# Designing a minibinder for a TPR repeat protein

The target is a tetratricopeptide TPR_2 repeat protein from Nostocales.

Target sequence: MKGLKLVAAILVFGTLTFTPKAEAKSLFNTQQVIAQVPDSQTENPKDTETYFKRGFKRIESKDYRGAIEDFNQILKIEPNNAYAYVGRGLGNFCLDEYQAAKTDFDKAIEITPDIPYAYYFRGLTNFALKDKPAAIADLQKSFTLFKQEGNQEFAQKATDALQKIQES

Starting binder: RRRRRRRGRRRIRRLREEMEEEFAAVKSEEDLKRVVRALRRLLRRFAADIDDDEDDIILVMFLFLFVAYYAQEKSRRLRRRR

Predicted starting complex, target first:
Amino acid sequence: MKGLKLVAAILVFGTLTFTPKAEAKSLFNTQQVIAQVPDSQTENPKDTETYFKRGFKRIESKDYRGAIEDFNQILKIEPNNAYAYVGRGLGNFCLDEYQAAKTDFDKAIEITPDIPYAYYFRGLTNFALKDKPAAIADLQKSFTLFKQEGNQEFAQKATDALQKIQES
Amino acid sequence: RRRRRRRGRRRIRRLREEMEEEFAAVKSEEDLKRVVRALRRLLRRFAADIDDDEDDIILVMFLFLFVAYYAQEKSRRLRRRR
């Protein structure tokens, strides 16, 4: 149990770490999608920001269903927002709704295929669904993306998760 | 345990609030790039220092997601003002 908590503590970090190419792509990938979304043409984008902020607060208080509701509202406004899919996927993951979580992470990766932590958490989700080959593949991909970003700490977290899965 | 768990949550909440304030103060794309770099460095340091609590790990992951989301939203708003 203490080893699991240590691995989990090490395993939380994703694509947000700066690299020149990945940062620029991550920062601006949604701009093209947003330009095609009707809400990018309105003067009220604060609704998605408000929902994202409250969704985080709800995760903090373990209101996972409330968080999912907030991410759903973002997706009504911005149906191609990869980060809202990741947020909903994590809410579903915290509720042990692993198939729903996988569906959300699949969509996030389809929209933005270079988010390391989306692969990271899809890997954990696939392991919970007893698909060990898919879990290993996703964690290996997250390792590669973390290394490309120069994020050695998060690359090590992916390695630790791989070791943990292979020891189970 | 309750004390360590309460302290971890308070640290994570404070970091989230600080991030919100930093993004609210951004006025230009150059400010945005500087803030994103600084916040990512801070999150890496924070991550190396957190407890092994499973809940804290999930919350720190959301903080990284938060930085990415806010950066995209703020960039969109700055482009509309141009």
């Amino acid at each position: 149990m203490k080893g699991l908590k240590l691995v989990a503590a090490i395993l939380v970090f994703g694509t947000l770490t700066f690299t020149p190419k990945a940062e620029a792509k991550s920062l601006f990938n949604t701009q093209q999608v947003i330009a095609q979304v009707p809400d990018s043409q309105t003067e009220n984008p604060k609704d998605t920001e408000t929902y994202f902020k409250r969704g985080f607060k709800r995760i903090e208080s373990k209101d996972y269903r409330g968080a999912i509701e907030d991410f759903n509202q973002i997706l009504k406004i911005e149906p191609n927002n990869a980060y809202a899919y990741v947020g909903r996927g994590l809410g579903n993951f915290c509720l042990d709704e692993y198939q729903a979580a996988k569906t959300d992470f699949d969509k996030a990766i389809e929209i933005t295929p270079d988010i390391p932590y989306a692969y990271y958490f899809r890997g954990l989700t696939n392991f919970a669904l007893k698909d060990k080959p898919a879990a290993i593949a996703d964690l290996q991909k997250s390792f590669t993306l973390f290394k490309q970003e120069g994020n050695q700490e998060f690359a090590q977290k992916a390695t630790d998760a791989l070791q943990k899965i292979q020891e189970s | 345990r309750r004390r360590r768990r309460r302290r971890g949550r308070r640290r994570i909440r404070r970091l989230r609030e600080e991030m919100e304030e930093e993004f609210a103060a951004v006025k230009s794309e150059e400010d945005l790039k500087r803030v994103v770099r600084a916040l990512r460095r801070l999150l890496r340091r924070f991550a190396a220092d957190i407890d092994d609590d499973e809940d804290d790990i999930i919350l720190v992951m959301f903080l990284f997601l938060f930085v990415a989301y806010y950066a995209q939203e703020k960039s969109r708003r700055l482009r509309r003002r141009r």

All structures and binding outcomes here are computer predictions, not measurements.

## Candidate 1

Q: Binder Met61 rests against target Tyr117 and Phe121, and binder Arg77 forms a salt bridge with target Glu49. Should we prioritize the replacements p.Met61Lys and p.Arg77Ile?

A: No, predicted binding falls sharply, and the starting design remains the running best. No reliable binding arrangement emerges. Burying a charged lysine among aromatic rings is probably costly, though losing the salt bridge may contribute.

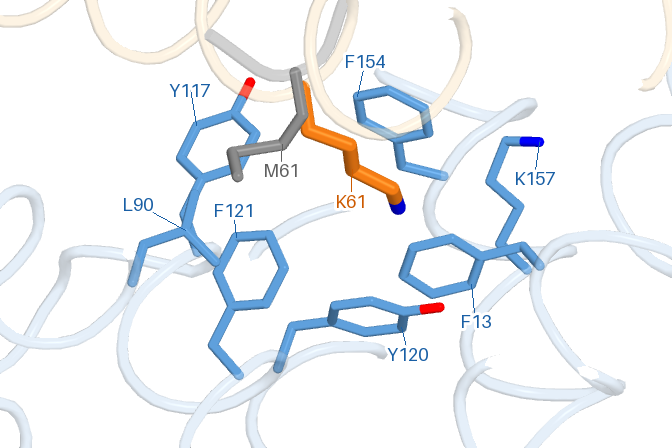
Binder p.Met61Lys near target Tyr117 and Phe121, with the old side chain gray, the new one orange and target residues blue. Here and below, any dashes link polar atoms that lie close in one sampled model; the text goes by what most predictions agree on, which may be fewer bonds.

## Candidate 2

Q: Binder Glu29 has no lasting contact, while binder Leu59 meets target Ile59 and Glu60. Does p.Glu29Thr with p.Leu59Val gain or lose affinity?

A: It loses predicted affinity. The binder shifts, its Thr29 stays unengaged, and its Val59 only grazes target Phe56. Valine may be too short to fill leucine's place.

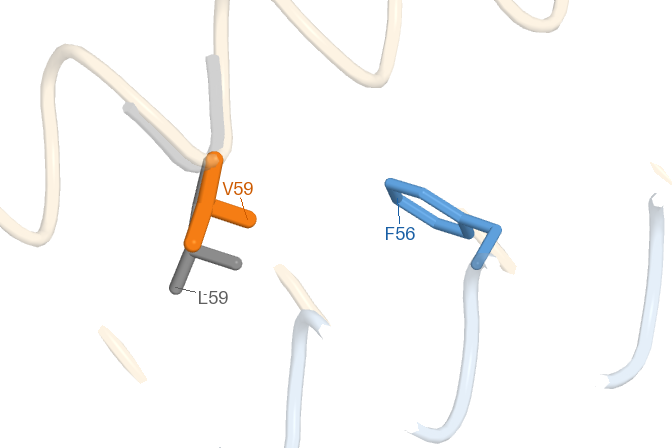
Binder p.Leu59Val beside target Phe56, with the old binder overlaid on the new pose.

## Candidate 3

Q: Binder Arg44 brushes target Gly150, Asn151 and Glu153, and binder Leu63 brushes target Phe56. Do p.Arg44Lys and p.Leu63Phe make a stronger binder?

A: No, it is predicted to be weaker. Binder Lys44 remains peripheral. Binder Phe63 presses against target Phe56, but the pose changes and binder Leu65 leaves target Phe52. The added bulk may unsettle neighboring contacts.

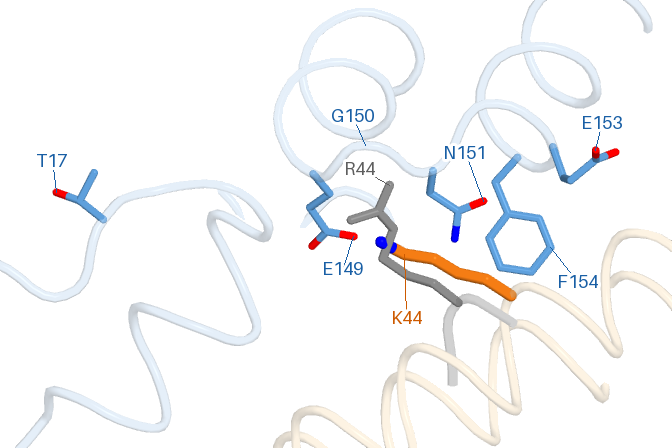
Binder p.Arg44Lys near target Glu149, Gly150, Asn151 and Glu153.

## Candidate 4

Q: Binder Val60 has no steady partner. Binder Tyr69 hydrogen-bonds to target Thr48 and Glu49 and lies against target Phe52 and Tyr83. Do p.Val60Tyr and p.Tyr69His push affinity up or down?

A: Far down, in the prediction. The repositioned binder's Tyr60 reaches target Phe154, but its His69 keeps only target Phe52. The smaller, more polar ring probably fills this site poorly, and the new tyrosine may also interfere.

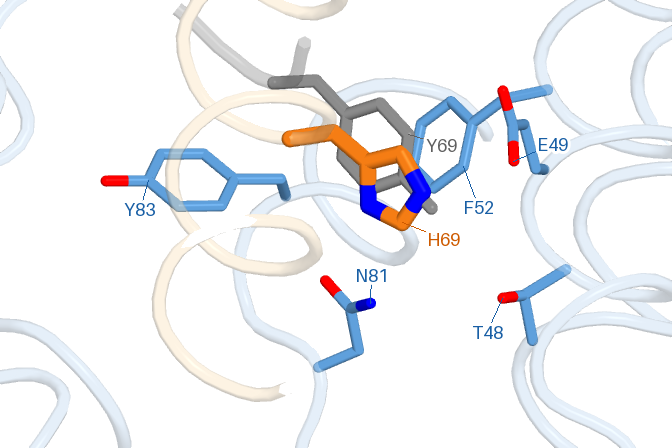
Binder p.Tyr69His among target Thr48, Glu49, Phe52 and Tyr83.

## Candidate 5

Q: Binder Arg40 makes no consistent contact, while binder Arg76 pairs with target Glu78. Is the version with p.Arg40Ile and p.Arg76Ser better than the running best?

A: No, it is modelled as a poorer binder. In an altered pose, binder Ile40 finds target Phe28 and binder Ser76 has no partner. The lost salt bridge may outweigh the new hydrophobic contact.

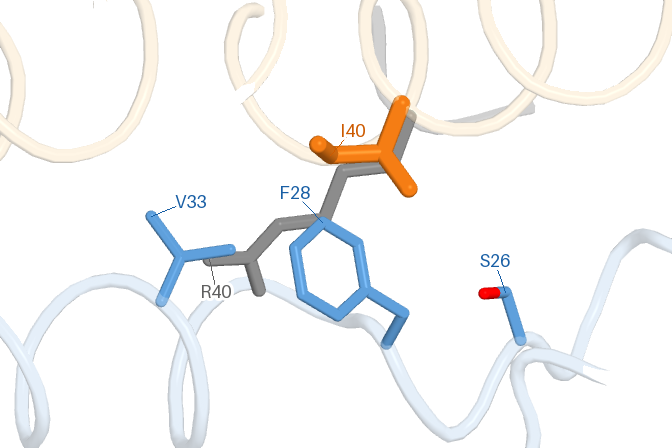
Binder p.Arg40Ile near target Phe28, with the old binder overlaid on the new pose.

## Candidate 6

Q: Binder Ala68 sits against target Tyr83, and binder Arg76 bridges to target Glu78. Do p.Ala68Pro and p.Arg76Leu give the target a stronger partner?

A: No, a weaker one is predicted. The binder moves, and its Pro68 still meets target Tyr83, but the salt bridge disappears. Proline, lacking a backbone amide hydrogen, may also distort the binder's third helix.

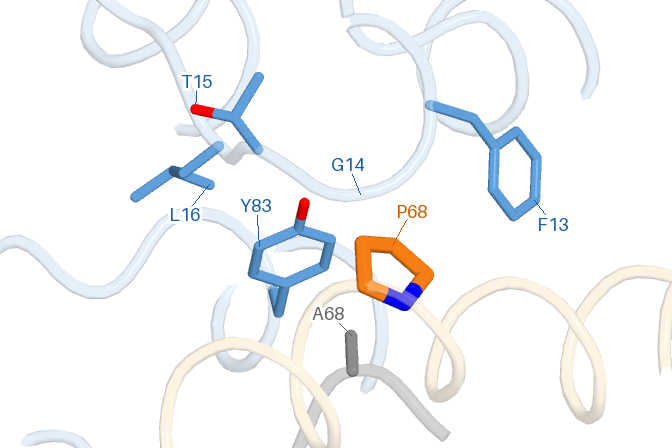
Binder p.Ala68Pro beside target Tyr83.

## Candidate 7

Q: Binder Arg40 is unengaged, and binder Leu59 contacts target Ile59 and Glu60. Should p.Arg40Tyr with p.Leu59Ala be a priority?

A: No, computed binding falls. Binder Tyr40 and Ala59 merely skim target Leu16 and Phe56, respectively. Binder Ile58 gains target Phe93, but binder Leu65 loses target Phe52 and binder Tyr69 loses hydrogen bonds. Shortening position 59 again seems to unseat the helix.

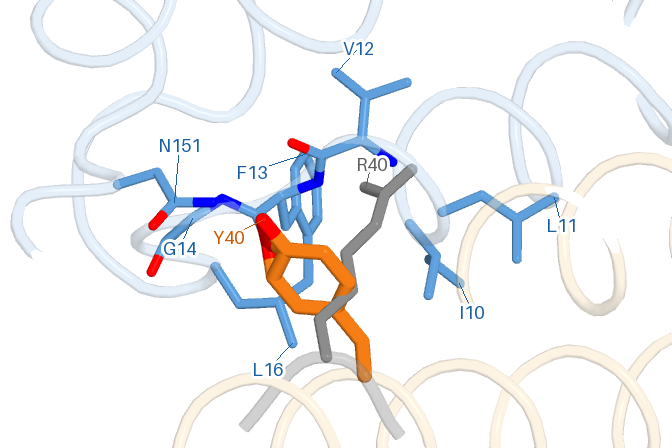
Binder p.Arg40Tyr near target Leu16 and Asn151.

## Candidate 8

Q: Binder Glu29 lacks a steady contact, whereas binder Leu65 nestles among target Phe52, Tyr83 and Val86. Does p.Glu29Arg with p.Leu65Asp gain or lose affinity?

A: It loses a great deal of predicted affinity, and the binder cannot be placed with confidence. The likely cause is aspartate, whose charge would have to shed water to enter a hydrophobic patch.

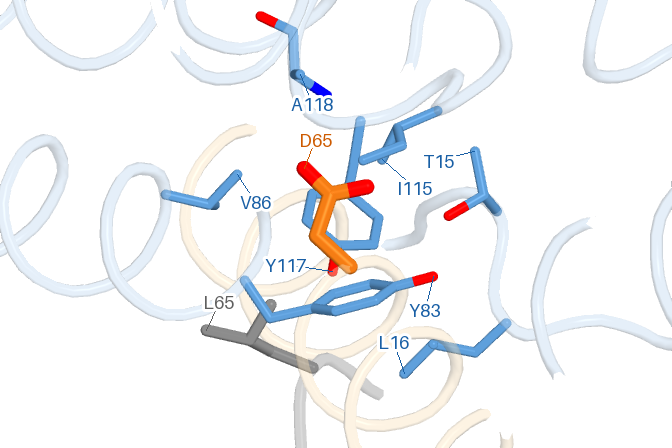
Binder p.Leu65Asp near target Tyr83 and Val86, overlaid on the earlier design's pose.

## Candidate 9

Q: Binder Arg13 lightly touches target Glu60, and binder Phe64 leans on target Phe154. Do p.Arg13Asn and p.Phe64Val make a stronger binder?

A: No, it is predicted to be much weaker. Binder Asn13 keeps the light touch, while binder Val64 meets target Tyr117. The shifted binder picks up target Ile34 and Val37, but its Leu65 leaves target Phe52. Lost aromatic packing plausibly contributes.

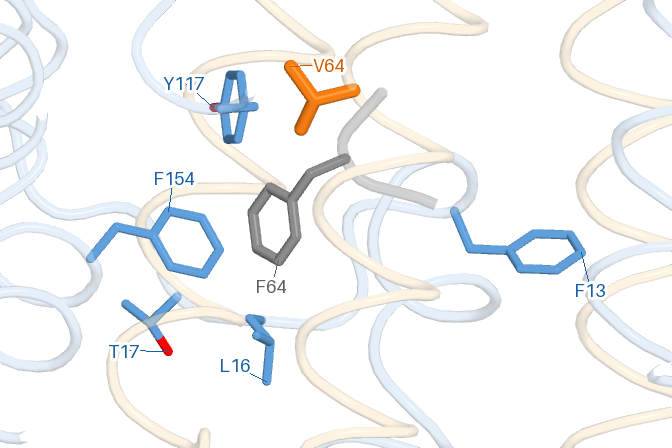
Binder p.Phe64Val near target Tyr117 and Phe154.

## Candidate 10

Q: Binder Arg16 lies along target Phe56 and the like-charged Lys57, bridging to target Glu60. Binder Arg77 pairs with target Glu49. Which way do p.Arg16Tyr and p.Arg77Asn push affinity?

A: Neither way, the prediction suggests, so the start remains the running best. Binder Tyr16 rests on target Lys53 and Phe56, and binder Asn77 hardly reaches target Glu49. Ring packing and reduced repulsion may offset the lost salt bridges.

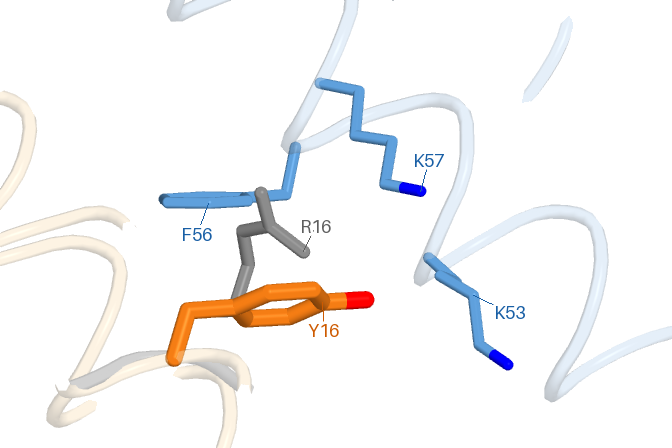
Binder p.Arg16Tyr near target Lys53, Phe56 and Lys57, with the old binder overlaid on the new pose.

## Candidate 11

Q: Binder Phe62 fills a pocket of target Phe56, Ile59, Phe71, Gly87 and Leu90. Binder Leu65 contacts target Phe52, Tyr83 and Val86. Is the version with p.Phe62Leu and p.Leu65Tyr better?

A: No, it is modelled as a far poorer binder, without a dependable pose. Tyrosine may be too large and polar for position 65, although this pair cannot separate the two effects.

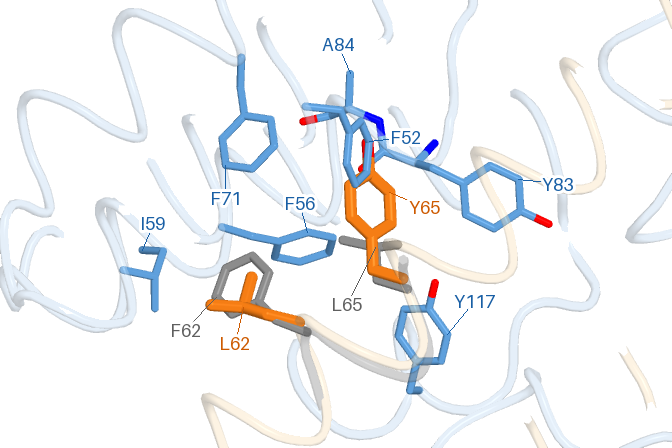
Binder p.Phe62Leu and p.Leu65Tyr near target Phe52, Phe56 and Tyr83, overlaid on the earlier design's pose.

## Candidate 12

Q: Binder Ala47, in the second helix, touches target Phe154. Binder Asp51, in the following loop, has no stable contact. Do p.Ala47Ser and p.Asp51Gly give the target a stronger partner?

A: Yes, a stronger one is predicted, and both enter the running best. Binder Ser47 contacts target Glu153 and Phe154, and the backbone of binder Gly51 hydrogen-bonds to target Lys157. Glycine's flexibility may let the loop settle closer, though either replacement could be responsible.

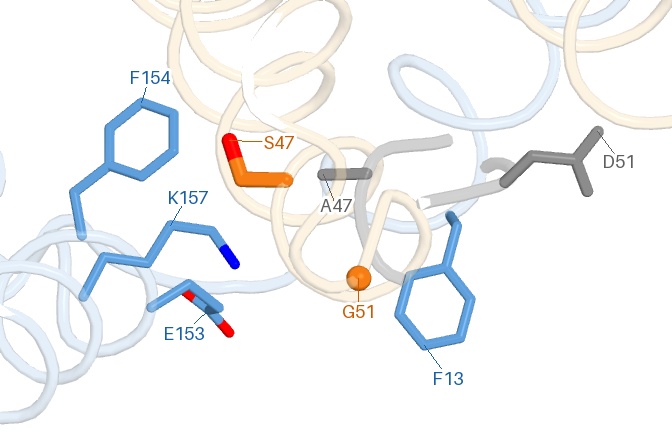
Binder p.Ala47Ser and p.Asp51Gly beside target Glu153, Phe154 and Lys157.

## Candidate 13

Q: Binder Glu54 has no regular partner, while binder Met61 now meets target Tyr117, Tyr120, Phe121, Phe146 and Phe154. Should we prioritize p.Glu54Met with p.Met61Ala?

A: Yes, predicted binding rises, and both carry forward. Binder Met54 reaches target Phe93 and Leu124, and binder Ala61 retains target Tyr117 and Phe121. Binder Ile57 and Ile58 gain target Phe154 and Cys94, respectively. Methionine probably extends the hydrophobic face, while alanine may let the helix reseat without burying a charge as lysine would.

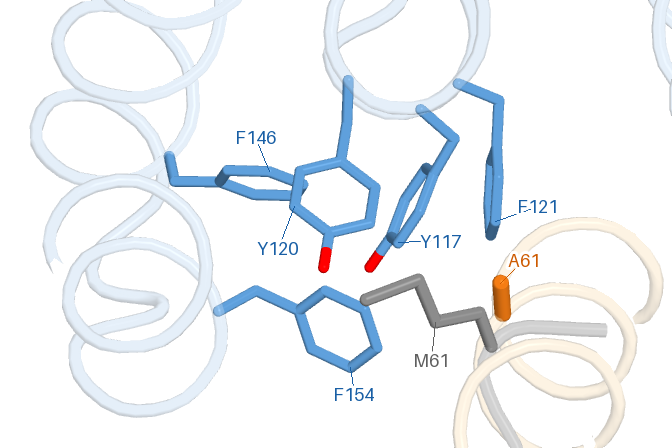
Binder p.Met61Ala among target Tyr117, Tyr120, Phe121, Phe146 and Phe154.

## Candidate 14

Q: Binder Leu63 now rests on target Phe56, and binder Ala68 on target Tyr83. Does p.Leu63Trp with p.Ala68Ile gain or lose affinity?

A: It loses heavily in predicted affinity. Both positions keep their partners, and binder Ile68 adds target Val33, but the pose moves and binder Tyr69 loses its hydrogen bond to target Thr48. Larger side chains may wedge the helix out of place.

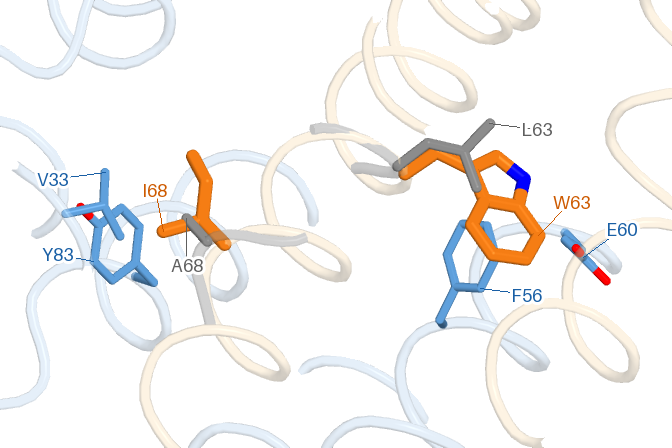
Binder p.Ala68Ile and p.Leu63Trp near target Val33, Phe56 and Tyr83.

## Candidate 15

Q: Binder Phe62 occupies its hydrophobic pocket. Binder Tyr69 hydrogen-bonds to target Thr48 and Glu49 and touches target Phe52. Do p.Phe62Leu and p.Tyr69Phe make a stronger binder than the running best?

A: Yes, it is predicted to be stronger, and both are kept. Binder Leu62 retains target Phe56, Ile59 and Leu90. Binder Phe69 gives up the hydrogen bonds but adds target Ile74, Asn81 and Tyr83. Binder Tyr70 now hydrogen-bonds to the backbone of target Glu49, and binder Glu73 to target Thr48.

Dropping the hydroxyl may let the ring seat better. Leucine's acceptability at position 62 also points toward p.Leu65Tyr as the trouble in candidate 11.

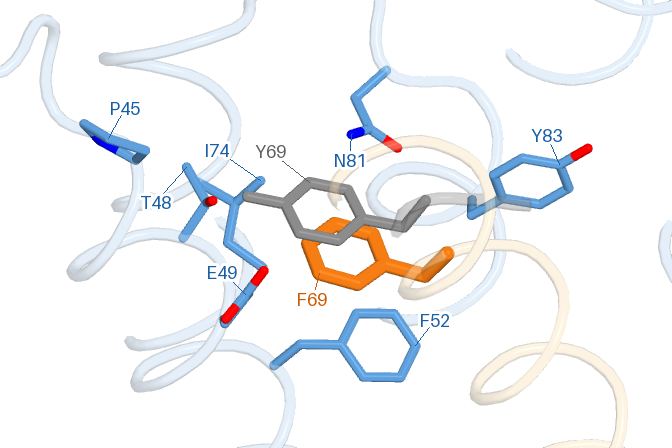
Binder p.Tyr69Phe among target Thr48, Phe52, Ile74, Asn81 and Tyr83.

## Candidate 16

Q: Binder Arg16 contacts target Phe56, Lys57 and Glu60, and binder Arg77 contacts target Pro45 and Glu49. Do p.Arg16Asn and p.Arg77Leu push affinity up or down?

A: Down, by the prediction, so neither is kept. Binder Asn16 meets target Ile10, and binder Leu77 keeps only target Pro45. Both salt bridges vanish, along with the newly gained hydrogen bonds of binder Tyr70 and Glu73. Unlike tyrosine, asparagine at position 16 probably offers little compensating packing.

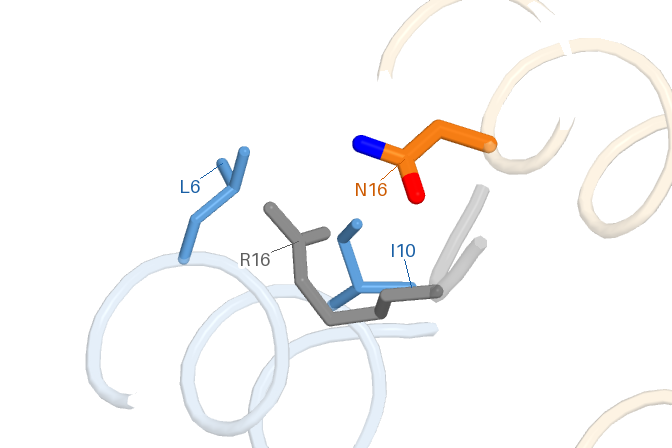
Binder p.Arg16Asn near target Leu6 and Ile10, with the old binder overlaid on the new pose.

## What this target wants

The overall best is candidate 15, predicted to bind far better than the start. It carries p.Ala47Ser, p.Asp51Gly, p.Glu54Met, p.Met61Ala, p.Phe62Leu and p.Tyr69Phe.

Final binder: RRRRRRRGRRRIRRLREEMEEEFAAVKSEEDLKRVVRALRRLLRRFSADIGDDMDDIILVALLFLFVAFYAQEKSRRLRRRR

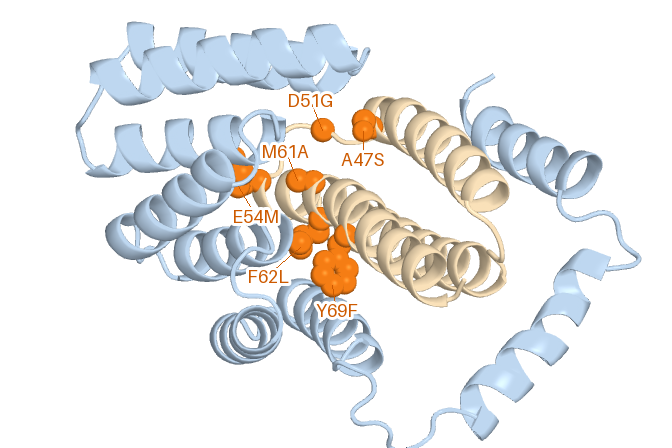
The final complex, with the target pale blue, the binder pale orange and side chains that differ from the start as orange spheres.

The predictions favor a hydrophobic face on the binder's third helix, fitted to the target's aromatic-rich surface. Because replacements come in pairs, individual preferences are inferences. On the binder, they point to methionine at 54, leucine at 59, 62 and 65, phenylalanine at 64 and 69, and small alanines at 61 and 68.

Around that core, they favor binder Ser47 with Gly51 near target Glu153, Phe154 and Lys157, and binder Arg76 opposite target Glu78. Binder Arg16 and Arg77 seem worth keeping unless new packing makes up for their salt bridges.

The binder changes to avoid, by these predictions, are charge at 61 or 65, extra bulk at 63, 65 or 68, shorter side chains at 59 or 64, histidine at 69, and proline within the contact helix.